# Reading a minibinder's interface with phosphoglycolate phosphatase

Target, phosphoglycolate phosphatase from *Thermococcus sibiricus*: MIKAISIDIDGTITYPNRRLQENAVEAIRLAENLGIPVMLVTGNSACFAYAATILIGTTGPFIAEDGGVIGDKSNNRIFLGDMGDSMILWSELKKRYPNAEMSDTMKYGERRAGLVIKRTVPVEVVRGIIEELNLDLIAVDSGYAIHVKQPHVNKGEGIRNACQKLGITPEQVAHIGDGENDLDAFKVVGYRVAVAQAPEVLKREADHVTTKPYGDGGAEGIIHILKKFGYLEI

Starting minibinder, 77 residues: MELTQEQFDRLMQLVDKEATKYDGDVELYKDLDPEDKEDYKFLWQIAAAVVMDLRANGEDELADAFIAAYLKKYLYQ

This is the structural model for those sequences.
């Protein structure tokens, strides 16, 4: 029995240009009004995820930094990761590539479980240094920035921890996502939804693929879950 | 509820005050490209801080109206 929904922000409740889609927010609020807590999931900072929780009105814990930070609407936070070897990597990267730049998000002290680097160097260069120095890190290029994090930090582990705060099991969660990093969430949840524009690797592992993309897909996915599990009439 | 122009202007003054934490980026923020990840997130964070201040002072109806107006003007657009 599904008792909560976890849902990505970028690419799942937004337009392609990252503007928030009103119909996705309406679907989220419908789920909340039916007693289904919604957990917002993002690779972005905890400050952003907190703000989204407040403005959208979700009651579930939020999962930020791809699972590195779990928080709630009272701004309590649990850190599932830390910076680890990231500053060793940064020192070597900057030495070899003086044009390497940290993202401005690092300036404001928002990031706790990851290093975010501007795309002034290729992600392959970052990965090469990680391998060469035997660092316990992975690097992911989001298309907007390079995210460096500990390998154990992922959306699935974030959802597991958030479930403990809700007093449910991960098998009682339905997850809606659009990206390859949602595969980790799919490994732990009880129901897996991919939006239409998601990569094929994610769609192959989904229990349901929406017909609509982006925030239209997020809204469709929420309604599908609510109907399938008996919270709305078919 | 619908905000009056005076209520909205007061709330935008609170936004401007909160935005001073970002070294004057409030004016640029209103016109910023939503596809810039850093500009985008400031729109959210400033508004949430204003909302939480309103709720802390017991102004929940005003906070809800502000959320609706702000989402319409800045985040849904």
């Amino acid at each position: 029995m599904i008792k909560a929904i976890s849902i990505d922000i970028d690419g799942t409740i937004t337009y392609p240009n990252r503007r928030l889609q009103e119909n996705a927010v309406e679907a989220i609020r419908l789920a909340e009004n039916l007693g289904i807590p919604v957990m917002l999931v993002t690779g972005n900072s905890a400050c952003f995820a907190y703000a989204a929780t407040i403005l959208i009105g979700t009651t579930g814990p939020f999962i930020a930094e791809d699972g590195g930070v779990i928080g709630d609407k009272s701004n309590n936070r649990i850190f599932l990761g830390d910076m680890g070897d990231s500053m060793i990597l940064w020192s070597e990267l900057k030495k070899r590539y003086p044009n390497a730049e940290m993202s401005d998000t690092m300036k404001y002290g928002e990031r706790r479980a990851g290093l975010v680097i501007k795309r002034t160097v290729p992600v392959e260069v970052v990965r090469g240094i990680i391998e060469e120095l035997n660092l316990d890190l992975i690097a992911v290029d989001s298309g907007y920035a390079i995210h460096v994090k500990q390998p154990h930090v992922n959306k699935g582990e974030g959802i597991r921890n958030a479930c403990q705060k809700l007093g449910i099991t991960p098998e009682q969660v339905a997850h809606i996502g659009d990206g390859e990093n949602d595969l980790d969430a799919f490994k732990v949840v009880g129901y897996r939804v991919a939006v239409a524009q998601a990569p094929e690797v994610l769609k192959r592992e989904a229990d349901h693929v929406t017909t609509k993309p982006y925030g239209d897909g997020g809204a469709e996915g929420i309604i599908h879950i609510l109907k399938k599990f008996g919270y709305l009439e078919i | 509820m619908e905000l009056t122009q005076e209520q909205f202007d007061r709330l935008m003054q609170l936004v401007d005050k909160e935005a001073t934490k970002y070294d004057g980026d409030v004016e640029l923020y209103k016109d910023l490209d939503p596809e810039d990840k850093e500009d985008y997130k400031f729109l959210w964070q400033i508004a949430a801080a204003v909302v939480m201040d309103l709720r802390a002072n017991g102004e929940d109806e005003l906070a809800d109206a502000f959320i609706a107006a702000y989402l319409k003007k800045y985040l849904y657009q």

The target site has a largely hydrophobic helical face made of Cys47, Phe48, Tyr50, Ala51, Ala52, Ile54 and Leu55. Around it lie Asp10, the mostly polar stretch from Asn17 to Glu22, and a patch around Tyr108. The binder meets it mainly with helix 2, helix 3 and its C-terminal tail.

Every structure and outcome here is predicted, and none comes from measurement. Each mutant is compared with its parent, the best design up to that point.

## Helix 3, the tail and the middle of helix 2

Q: In which direction, if any, does L71D/L75M move binding?

A: Steeply downward, by prediction. In the parent, binder Leu71 grazes target Leu20, Arg29 and Leu55, while binder Leu75 shares a backbone hydrogen bond with target Leu20. The mutant cannot be placed reliably on the target. Putting a charged aspartate beside leucines is a plausible cause, though neither substitution is tested alone.

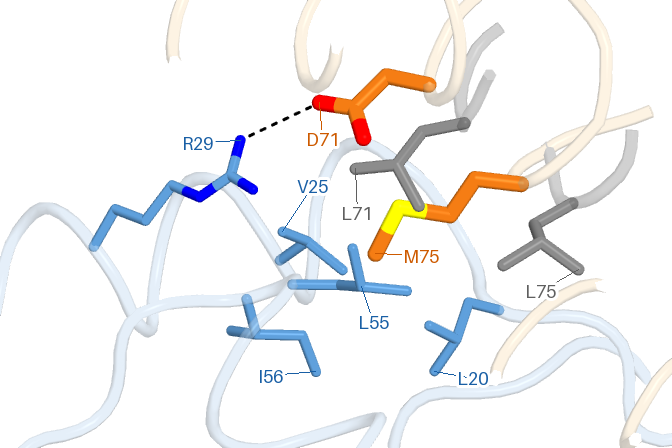
L71D/L75M near target Leu20, Arg29 and Leu55, with old side chains gray, new ones orange and target residues blue. Throughout, dashed lines are the polar contacts of just the one model drawn; the discussion ignores those that don't recur across predictions.

Q: What is the likely effect of K41H/W44F?

A: A predicted gain in binding, making this the parent. Binder Phe44 covers the same target residues as the tryptophan: Leu20, Phe48, Ala52 and Leu55. Binder His41 loses the lysine's hydrogen bond to target Thr105, stays against Phe48 and reaches Asn44. Compact rings may fit this surface better, but the credit belongs to the pair.

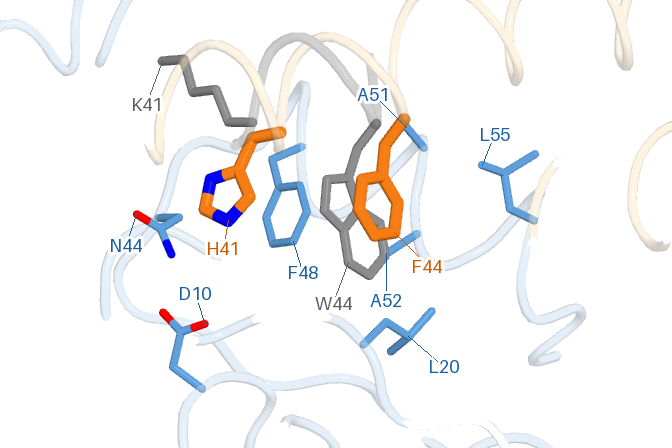
K41H/W44F with target Leu20, Asn44, Phe48 and Leu55.

Q: Weaker or stronger: the binder with H41F/Y76F?

A: Predicted to be far weaker. Binder Phe76 keeps the tyrosine's contacts with target Leu20, Gln21, Glu22 and Val25. Binder Phe41 retains target Phe48 but exchanges Asn44 for Cys47 and Tyr108. Meanwhile, binder Asp39 loses its salt bridge to target Lys107, and binder Glu38 approaches the similarly charged target Asp104. Poorer charge pairing may contribute to the loss.

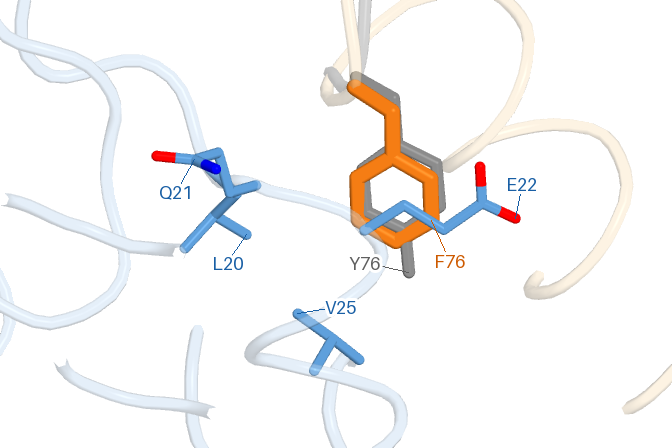
Y76F with target Leu20, Gln21, Glu22 and Val25.

## Along helix 2

Q: Does Y22I/Y40R/Q45V compromise binding relative to the parent?

A: No, predicted binding roughly matches, and the parent stays. Binder Tyr40 contacts target Arg19 and Leu20; arginine instead forms a salt bridge with target Asp10, but lies near the positive Arg18. Binder Val45 keeps target Cys47 while losing glutamine's hydrogen bonds to the target backbone. Binder position 22 has no stable contact either way. Gains and losses may cancel.

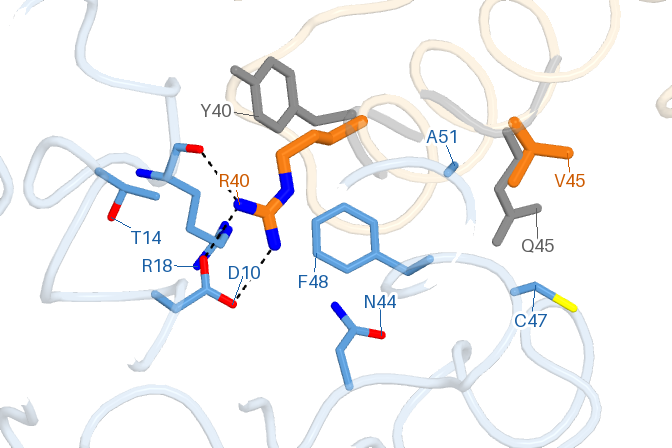
Y40R/Q45V with target Asp10, Arg18, Cys47 and Phe48.

Q: Would K37S/Q45V/M52L bind any differently from the parent?

A: Yes, it is predicted to bind more strongly, and it becomes the parent. Binder Ser37 gives up lysine's links to target Asp10 and Asn44, but replaces a like-charge encounter with target Arg18 by a hydrogen bond. Binder Leu52 keeps target Ile54 and adds Tyr50, while binder Val45 again rests on target Cys47. Reduced repulsion and broader hydrophobic packing could both help.

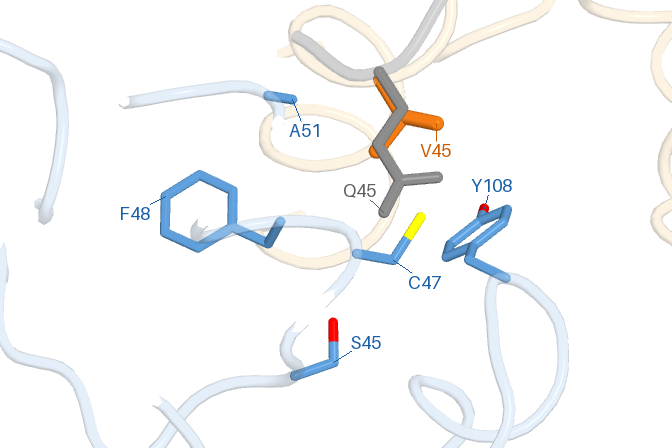
Q45V with target Cys47, Phe48 and Tyr108.

Q: Would you keep L3I/Y29V/Y40R or drop it?

A: Keep it as the parent, since predicted binding improves slightly. Binder Arg40 again pairs with target Asp10, lies against Arg18 and Phe48, and hydrogen-bonds to the Arg18 backbone. Repulsion between the arginines may limit any benefit. Binder loop positions 3 and 29 make no lasting target contact, though indirect effects are possible.

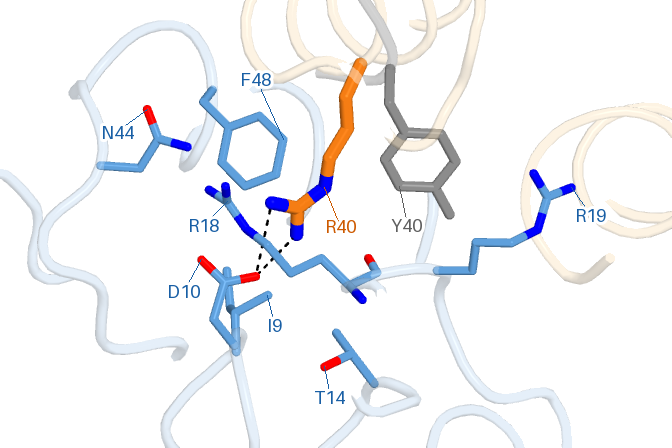
Y40R with target Asp10, Arg18 and Phe48.

Q: Which way, if any, does binding shift with H41F/F44L?

A: No clear shift is predicted, so the parent stands. Binder Phe41 loses histidine's hydrogen bond to the target Tyr108 backbone but adds contact with target Cys47, Phe48 and Gly109. Binder Leu44 holds target Phe48 and Leu55 while losing Leu20, Ala51 and Ala52. Extra packing at one position may offset less at the other.

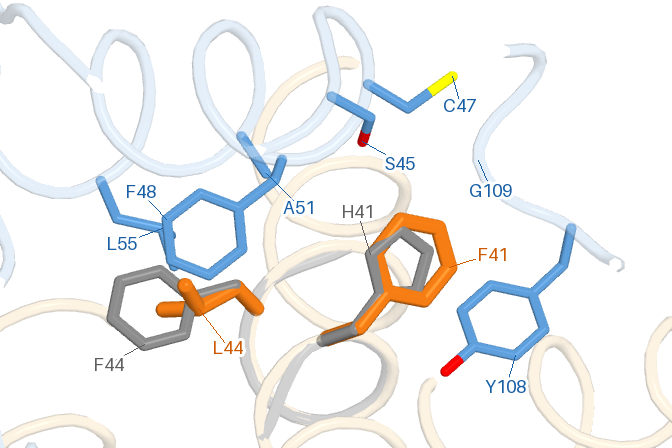
H41F/F44L with target Cys47, Phe48, Leu55 and Tyr108.

## Helix 1 and the interface rim

Q: What is R10A/Y22I likely to do?

A: No real change in binding is expected, and the parent stays. Neither binder position 10 in helix 1 nor loop position 22 contacts the target consistently, before or after. A salt bridge appears between binder Asp23 and target Lys107 without evident benefit.

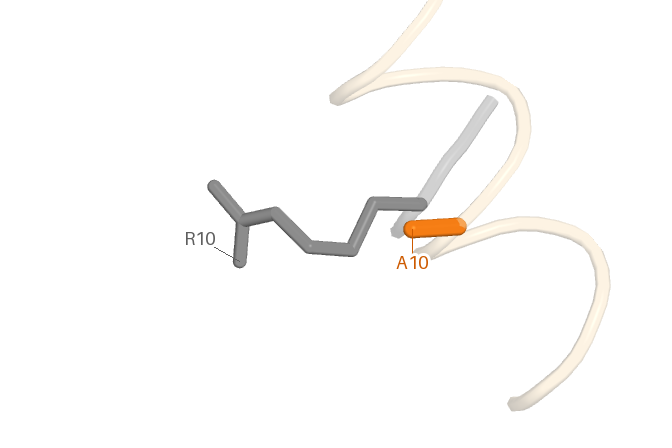
R10A, with no target residue near enough to draw.

Q: Is the R10A/Y22I/A68K mutant weaker or stronger?

A: Slightly weaker, as modelled. Binder Ile22 now touches target Tyr108, while binder Ala48 loses target Leu55. Comparison with the previous mutant points to A68K in helix 3, yet binder Lys68, like Ala10, has no stable target partner. The contacts do not clearly explain this small loss.

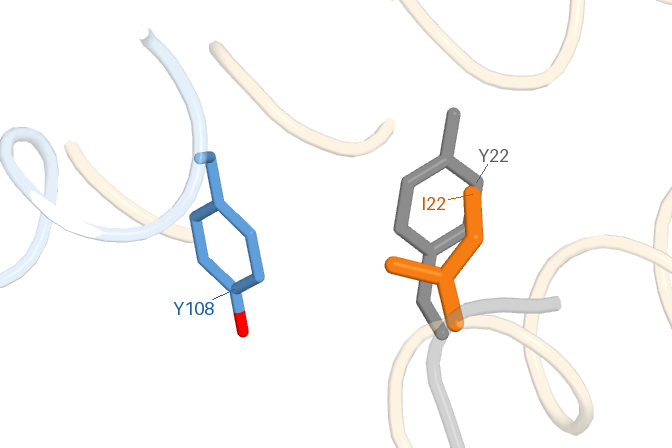
Y22I beside target Tyr108.

## Binder positions 40 and 41 and the C-terminal region

Q: Does R40Y/L71M compromise binding?

A: No, its computed binding is about level with the parent, which is retained. Binder Tyr40 returns to target Arg19 and the Leu20 backbone, giving up the Asp10 salt bridge, which therefore seems dispensable. Binder Met71 touches target Leu55 as leucine does, suggesting that another hydrophobic side chain can serve here.

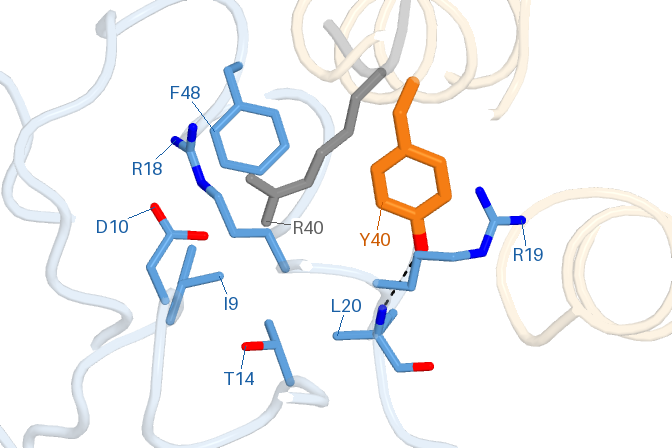
R40Y with target Asp10, Arg18, Arg19 and Leu20.

Q: Would L28N/R40Y/Y76I change how the binder holds the target?

A: Yes, it is predicted to bind more weakly. Binder Ile76 keeps target Leu20 and Glu22 but loses Gln21 and Val25. Binder Tyr40 hydrogen-bonds to target Asp10 in place of the salt bridge, and binder loop position 28 remains without a stable contact. Since the previous mutant tolerates R40Y, losing the tail's aromatic ring is a reasonable suspect.

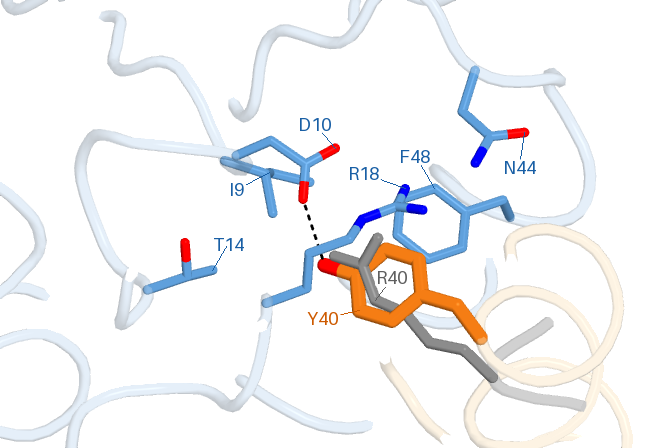
R40Y with target Asp10, Arg18 and Phe48.

Q: Is R40Y/H41I/Y76I one to keep or drop?

A: Drop it, because predicted binding suffers. Binder Ile41 touches target Thr105 instead of hydrogen-bonding to Tyr108, and binder Tyr40 keeps target Arg18 and Phe48 without the salt bridge. Binder Ile76 again misses target Gln21 and Val25. The repetition strengthens the case against Y76I without isolating it.

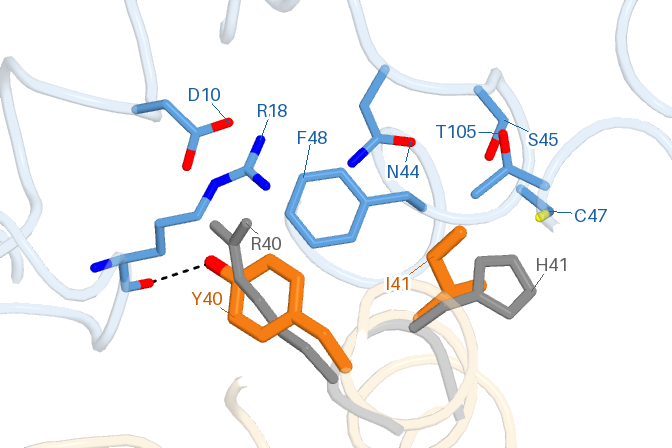
R40Y/H41I with target Arg18, Phe48 and Thr105.

Q: On the present parent, which way, if any, does H41F/Y76F move binding?

A: Neither way appreciably, by prediction, so the parent remains. Binder Phe76 preserves the tyrosine's contacts, and binder Phe41 trades a hydrogen bond for packing across target Cys47, Phe48, Tyr108 and Gly109. The same pair is very costly on the earlier parent, so its effect depends on the surrounding sequence. Nearby helix 2 substitutions may help accommodate the ring.

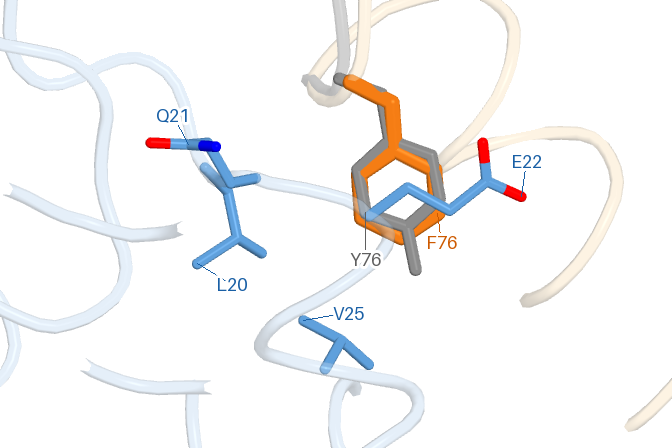
Y76F beside target Leu20, Gln21, Glu22 and Val25.

## Helix 1 and the contact with target Leu55

Q: What effect would you expect from E18A/T20L/A47P?

A: Essentially none on predicted binding, and the parent is retained. Binder positions 18 and 20 in helix 1 have no regular target partners. Binder Pro47 only brushes target Leu55, where alanine sits against it. Proline usually strains a helix, and the contacts do not explain why helix 2 tolerates it.

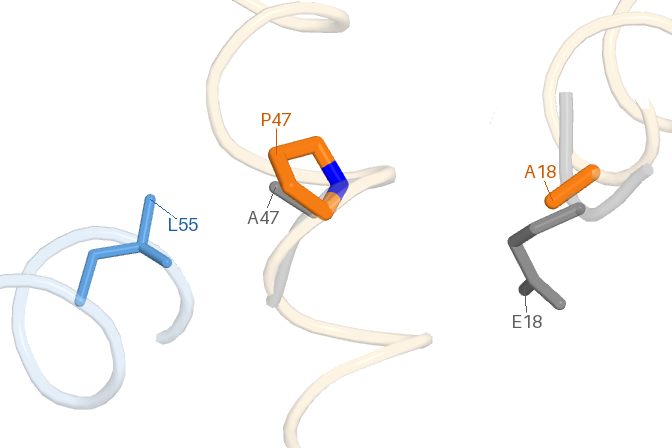
E18A/A47P with target Leu55.

## What this target wants

The best design carries L3I/Y29V/K37S/Y40R/K41H/W44F/Q45V/M52L and is predicted to bind far better than the start.

Its sequence: MEITQEQFDRLMQLVDKEATKYDGDVELVKDLDPEDSEDRHFLFVIAAAVVLDLRANGEDELADAFIAAYLKKYLYQ

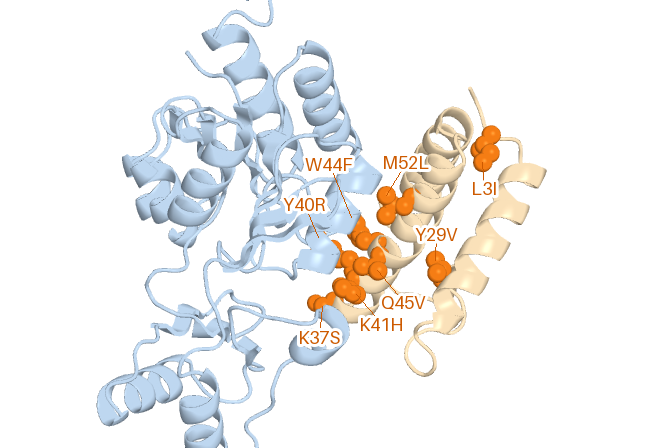
The final complex, with the target pale blue, the binder pale orange and substituted side chains as orange spheres.

The predictions favor a hydrophobic binder surface over the target face from Cys47 to Leu55. Binder Phe44, Val45, Ala48, Val51 and Leu52 supply it, supported by Ile67 and leucine or methionine at 71. They also favor an aromatic ring at binder position 76, long enough to reach target Gln21 and Val25.

At the polar edge, the favored design has a small, neutral binder Ser37 beside target Arg18. Either arginine or tyrosine serves at binder position 40. Histidine is the safer choice at 41, since mutants carrying phenylalanine there vary with the parent.

The predictions argue against aspartate at binder position 71, isoleucine at 76 and, more mildly, lysine at 68. Because the substitutions come in groups, each of these preferences remains an inference.